Fitting a minibinder to the surface of TusB

How does a small protein hold on to a surface where greasy side chains lie among histidines, an acidic group and exposed backbone? It has to cover the nonpolar parts without stranding the polar ones away from water or a partner. That is the problem posed by this site on TusB, a sulfurtransferase complex subunit from Alcanivorax.

The target sequence is: MLHLLGFSPDDDNTRQRFSALYTPGDICVFTDAGLLLATRLELKGDGYLLAHASLQLPDSALPVIDHAGLITLIAEHGPCTSWY

The starting minibinder, 91 residues long, is: SSPPMQRMIDELAELLAKFSDEKAEKVLRNSRFFYEALVAAVVFEKNPGRPADASREEIERLAAKYGVALTEENRELFVRGVRERLAELRS

The binder lays its first two helices against the target helix carrying H67, I71 and A75, and its second helix also runs past the target strand from C80 to S82. All structures and effects here are computed, not measured, and rest on how a structure prediction rates the interface. Each step is compared with the template, the best design up to that point.

What happens with L to Y at position 16, in the binder's first helix? The swap is predicted to diminish binding, so leucine stays. L16 only grazes the target's I71, and the tyrosine variant cannot be placed reliably on the target. The larger ring may disturb the binder's own packing, but there are no trustworthy new contacts to check that against.

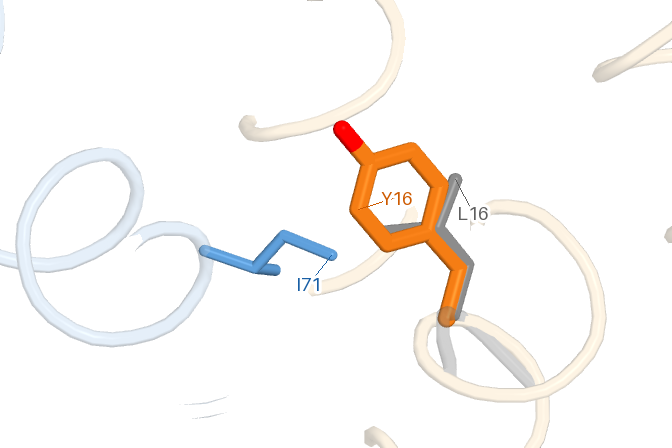
L to Y at position 16, overlaid on the earlier pose near target I71, with the old side chain gray, the new one orange and target residues blue. Dashes in these pictures mark polar contacts in a single prediction; the text goes by what most predictions agree on, which may be fewer bonds.

What about K to R at position 26, in the second helix? This is predicted to boost binding, and R26 enters the template. Like the lysine, it rests on the target's A75 and hydrogen bonds to its backbone, but it also reaches target G78. Arginine's broad, flat tip may cover this helix end better. Elsewhere, binder F19 shifts from target I71 to T72 and A75, while binder E11 and F34 let go of target H67 and L70, respectively.

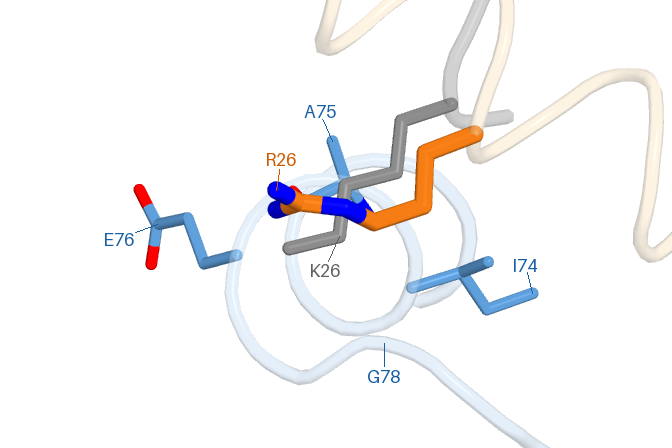
K to R at position 26, with target I74, A75, E76 and G78.

How does L to F at position 15 fare? It is predicted to diminish binding and is dropped. Either side chain reaches from the first helix to the target's A68 and I71, so the ring gains no new partner, and binder F19 loses touch with target T72. The extra bulk may be nudging a neighbor aside.

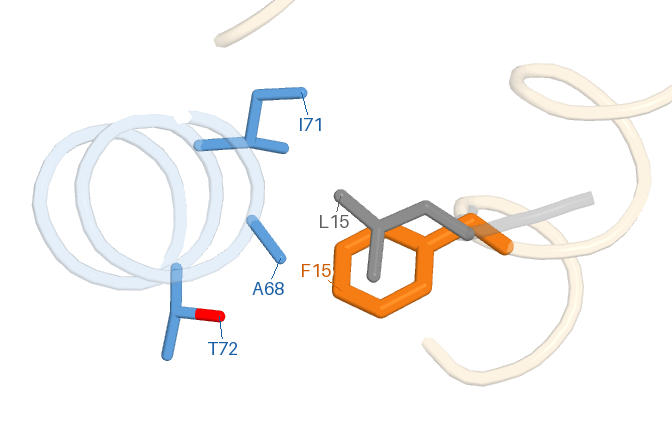
L to F at position 15, with target A68, I71 and T72.

What does A to R at position 40, farther along the second helix, do? It is predicted to boost binding greatly, and the template takes it up. Alanine hardly reaches the target's D32, whereas arginine forms a salt bridge with it and lies against target Y84. The likely benefit is a side chain long enough to span the gap, ending in a positive charge that answers the acidic loop residue.

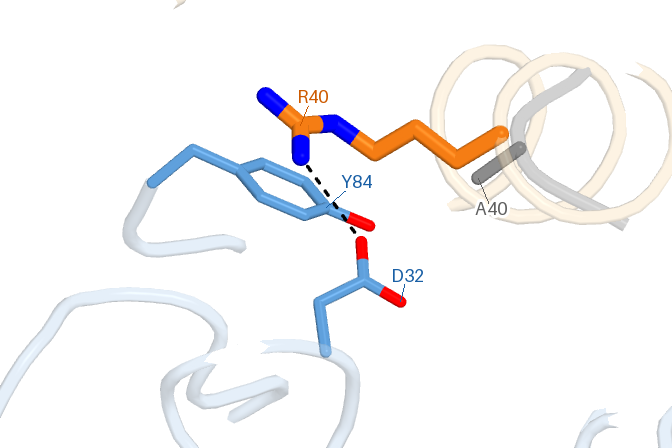
A to R at position 40, with target D32 and Y84.

What if E to F at position 11 comes together with R to L at position 50? The pair is predicted to boost binding, and both are kept. Neither old residue has a steady target contact in the template. Now F11, in the first helix, lies against the target's H67 and A68, while L50, in a loop, brushes target L55. An aromatic face suits a histidine ring and an alanine methyl, though this step cannot divide the credit between the swaps.

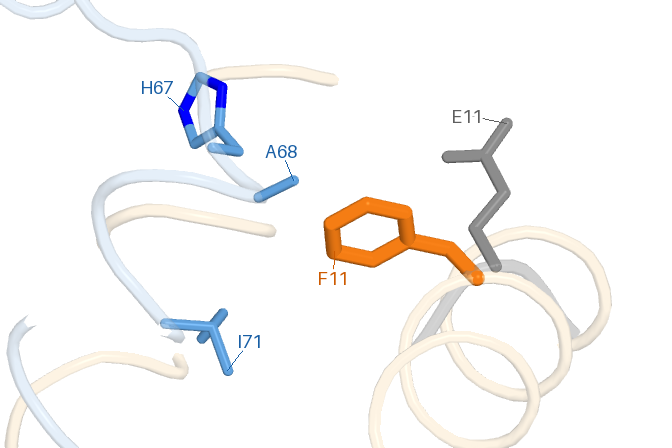
E to F at position 11, with target H67, A68 and I71.

Does L to H at position 38 change anything? Histidine is predicted to diminish binding, and the template keeps L38. This second-helix leucine sits against the target's H67, and histidine touches both that residue and target I71. Despite the added contact, a polar ring may pay more to shed its water than it recovers here.

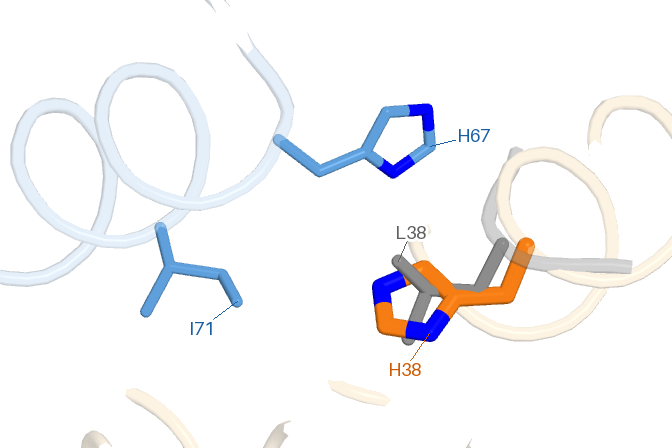
L to H at position 38, with target H67 and I71.

What comes of F to M at position 19, in the loop between the first two helices? Predicted binding is about the same, so F19 stays. Both residues lean on the target's A75, which suggests that a flexible nonpolar chain covers this small side chain about as well as a ring does.

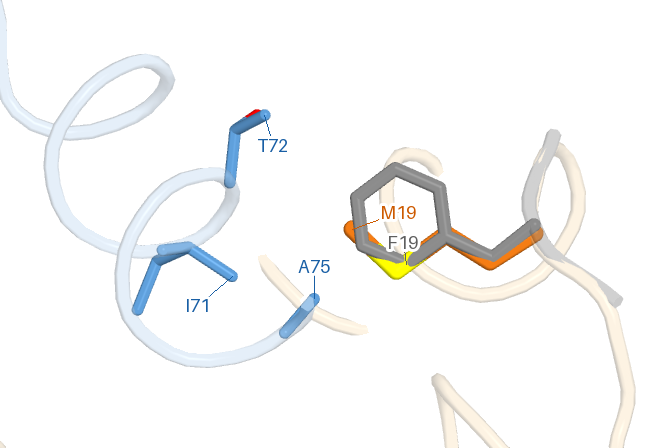
F to M at position 19, with target I71, T72 and A75.

And A to P at position 52, in the loop after the second helix? The swap leaves predicted binding essentially unchanged and is not adopted. Proline preserves alanine's contacts with target D32 and L55, along with the backbone-to-backbone hydrogen bond to target A33, and binder R26 picks up target G78 in this model. The loop's hold seems to depend on a backbone placement that either residue allows.

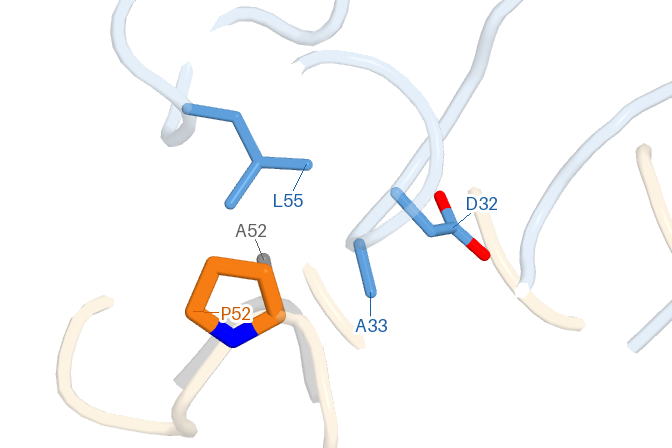
A to P at position 52, with target D32, A33 and L55.

What follows from L to P at position 38 plus A to G at position 41? Together they are predicted to diminish binding sharply, and neither is kept. Both original residues touch the target's H67. P38 has no stable target contact, G41 only skims target H52, and binder F11, F19 and A52 lose partners too, although F19 gains target I71. Proline lacks the backbone NH that a helix uses and glycine adds flexibility, so either could unsettle the second helix.

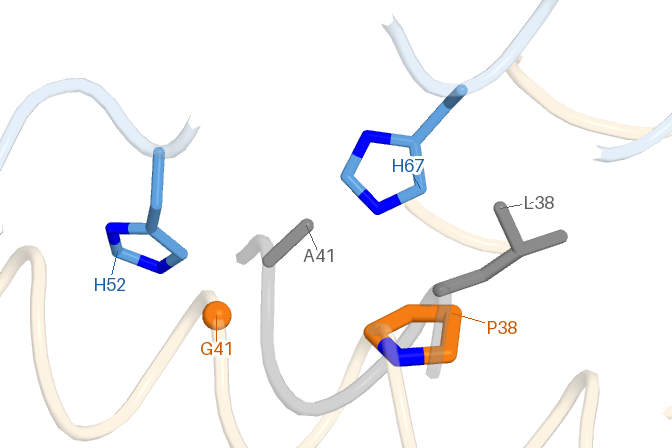
L to P at position 38 and A to G at position 41, with target H52 and H67.

How does the second helix take F to H at position 33 with R to V at position 40? This step is predicted to diminish binding greatly, leaving the template as it is. H33 retains phenylalanine's contacts with target C80 and T81 and adds hydrogen bonds to target C80 and S82. V40 touches target D32 but gives up the salt bridge and the contact with target Y84, while binder F44 and A52 come away from D32. Losing the charge pair may outweigh the new hydrogen bonds, but neither swap is tested alone.

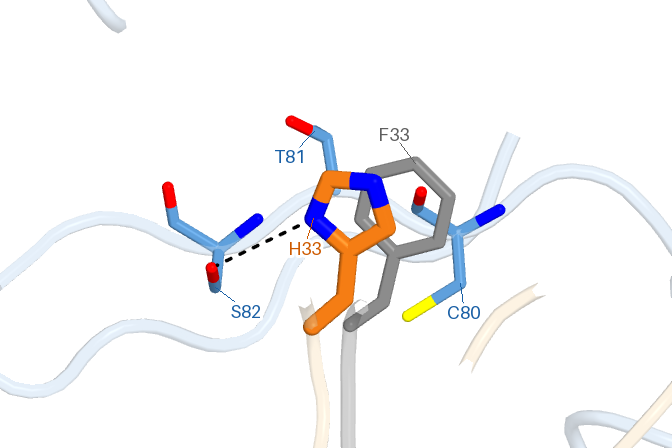
F to H at position 33, with target C80, T81 and S82.

Where does D to L at position 53 lead? Predicted binding holds level, and aspartate remains. From its loop, D53 makes only glancing contact with the target's A33, while leucine settles against target A33 and L36. Binder A52 loses its contact with target D32, so the gain and loss may cancel.

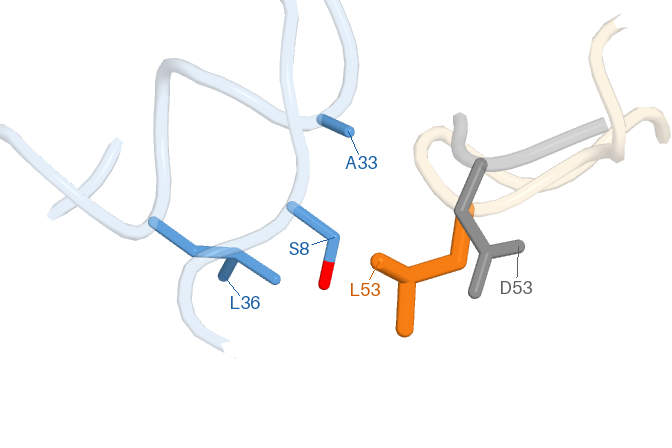
D to L at position 53, with target S8, A33 and L36.

What is the effect of A to R at position 37, in the second helix? It is predicted to diminish binding and is set aside. Alanine lightly touches the target's L4, H67, L70 and Y84. Arginine presses against target L4, L50, H67 and L70, hydrogen bonds to T31 and H67, and forms a salt bridge with D32. However, binder A41 loses target H67, and binder F44 loses target L55 and its hydrogen bond to S54. A long, charged residue in this tight spot probably pries the neighboring surfaces apart.

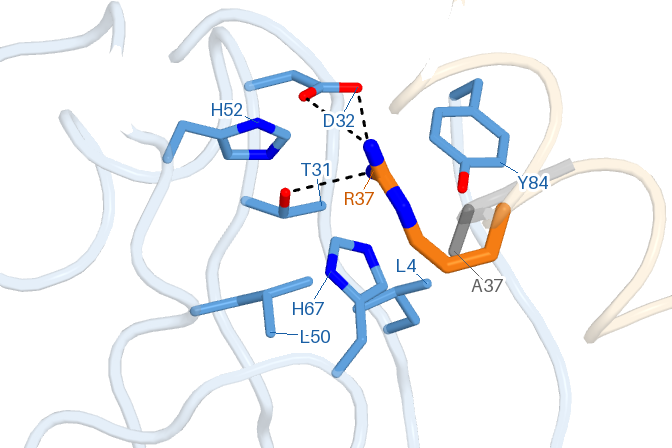
A to R at position 37, with target residues including L4, T31, D32 and H67.

How about F to Y at position 11 alongside E to L at position 36? The combination is predicted to diminish binding, so both are discarded. Y11 stays on the target's H67 but trades packing against A68 for a hydrogen bond to its backbone. In the second helix, binder L36 meets target Y84 as the glutamate does. Binder A41, F44 and A52 lose contacts with target H67, S54 and L55, respectively, though F19 and F44 find others. This hints at a less favorable seating, which either swap could cause.

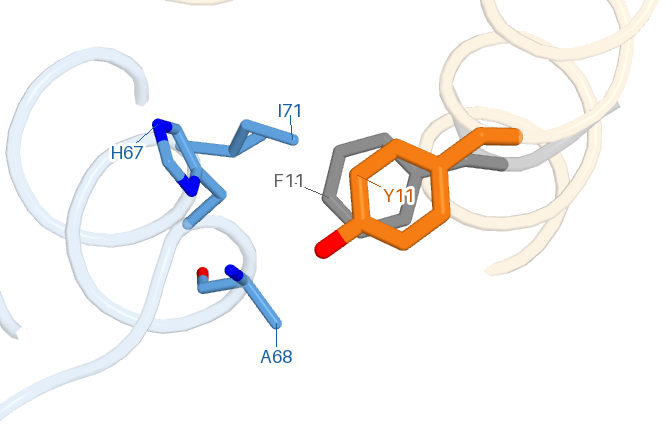
F to Y at position 11, with target H67, A68 and I71.

What does L to Y at position 12 bring? This first-helix swap is predicted to diminish binding by a wide margin, and leucine is retained. Both residues contact the target's I71, and the only loss is between binder A52 and target D32. The contacts do not explain so large an effect, though tyrosine may fit poorly in a space suited to leucine.

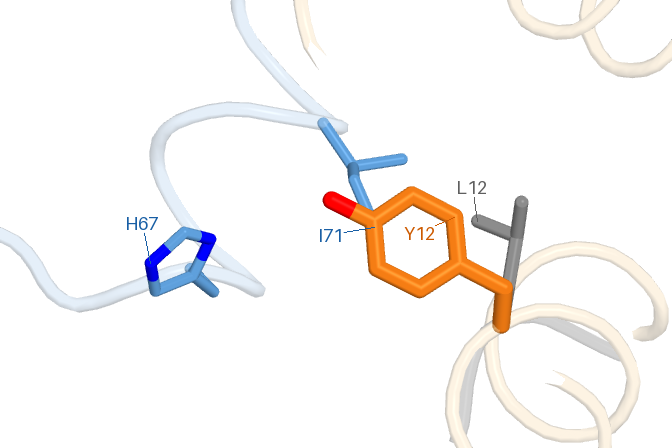
L to Y at position 12, with target H67 and I71.

Does D to I at position 53 make a difference? Predicted binding barely moves, so D53 stays. Aspartate brushes the target's A33, and isoleucine only brushes target A33 and L36. With leucine also neutral, this loop position appears to contribute little through its side chain.

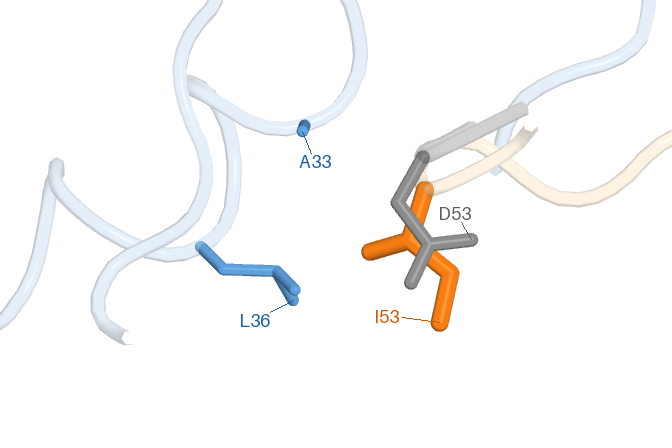
D to I at position 53, with target A33 and L36.

What of L to I at position 50, in the same loop? Binding is predicted to stay much the same, and the template keeps leucine. Its faint contact with the target's L55 disappears with isoleucine, suggesting that this touch matters little.

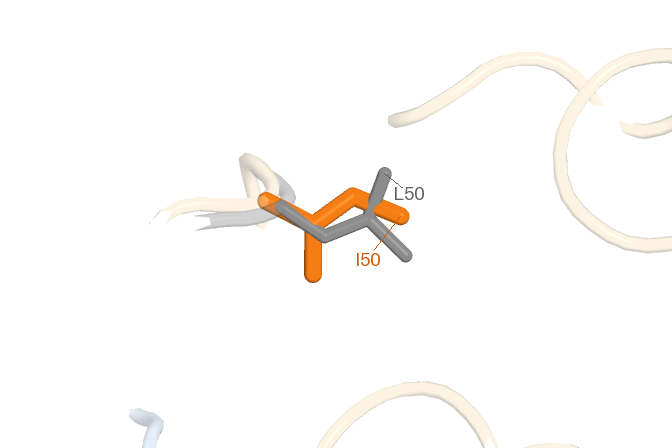
L to I at position 50, with no target residue near enough to draw.

How does K to R at position 23 play out? No real change in binding is predicted, and lysine remains. Near the start of the second helix, K23 just reaches the target's A75, and arginine also skims target E76. No salt bridge appears, which may be why the nearby acid offers no advantage.

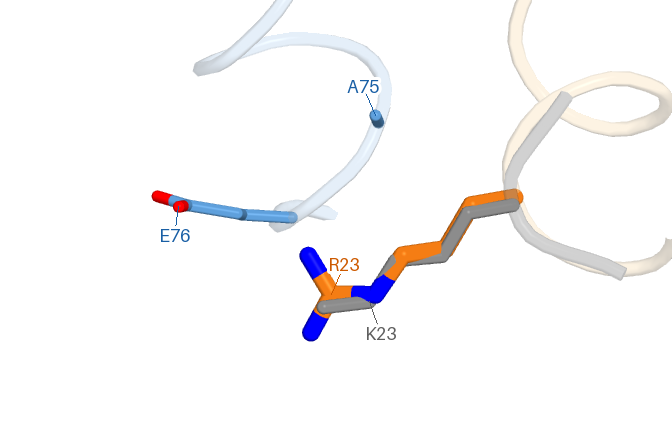
K to R at position 23, with target A75 and E76.

What happens with F to V at position 34, in the second helix? The swap is predicted to boost binding and joins the template. Phenylalanine contacts the target's I71 and I74. Valine keeps only I71, while binder F19 gains target T72. A smaller side chain may let the surrounding residues settle more comfortably, though the contacts alone do not establish that.

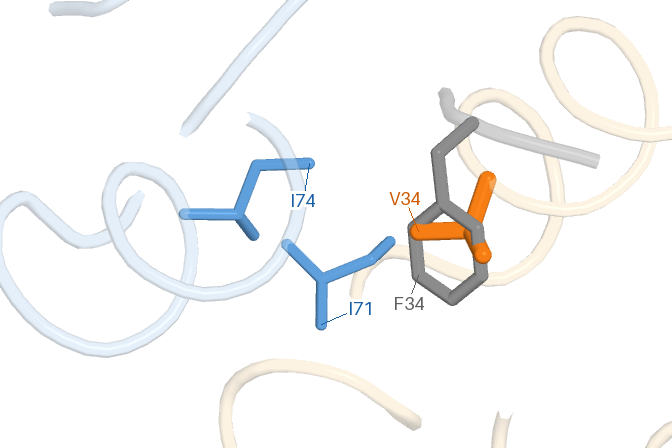
F to V at position 34, with target I71 and I74.

The best design overall carries F11, R26, V34, R40 and L50, which together are predicted to boost binding greatly over the start.

Its sequence is: SSPPMQRMIDFLAELLAKFSDEKAERVLRNSRFVYEALVRAVVFEKNPGLPADASREEIERLAAKYGVALTEENRELFVRGVRERLAELRS

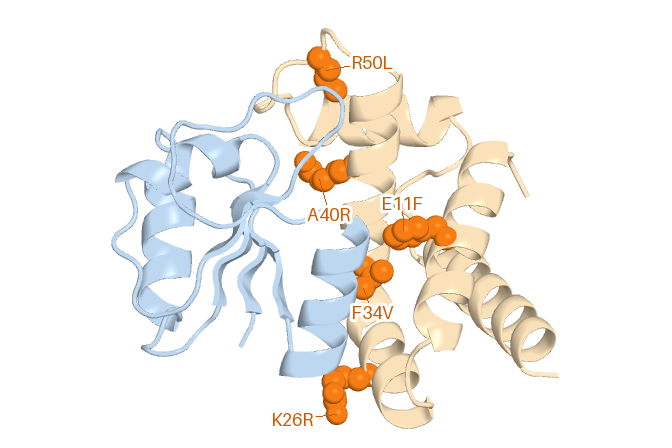
The final complex, with the target pale blue, the binder pale orange and the side chains that differ from the start as orange spheres.

What does TusB want from a binder? The predictions favor closely fitted nonpolar cover for the target helix from H67 to A75. On the binder, that means leucines at 12, 15 and 38 and a compact valine at 34, joined in the best design by F11 and V27, with either phenylalanine or methionine serving at 19. Binder N30 and F33 meet the target strand, while F44 and the backbone at 52 hold nearby target loops. Arginine is favored at binder position 40, where it pairs with target D32 and lies on Y84, and at 26, where it meets the backbone of target A75.

The predictions argue against aromatic replacements for the binder's leucines at 12, 15 and 16, histidine at 38, arginine in place of the small A37, and the helix-breaking pair at 38 and 41. Positions 23, 50, 52 and 53 tolerate the single swaps tried there. Across the series, added contacts alone are a poor guide, and the predictions seem to favor side chains that match the space and chemistry in front of them without displacing their neighbors.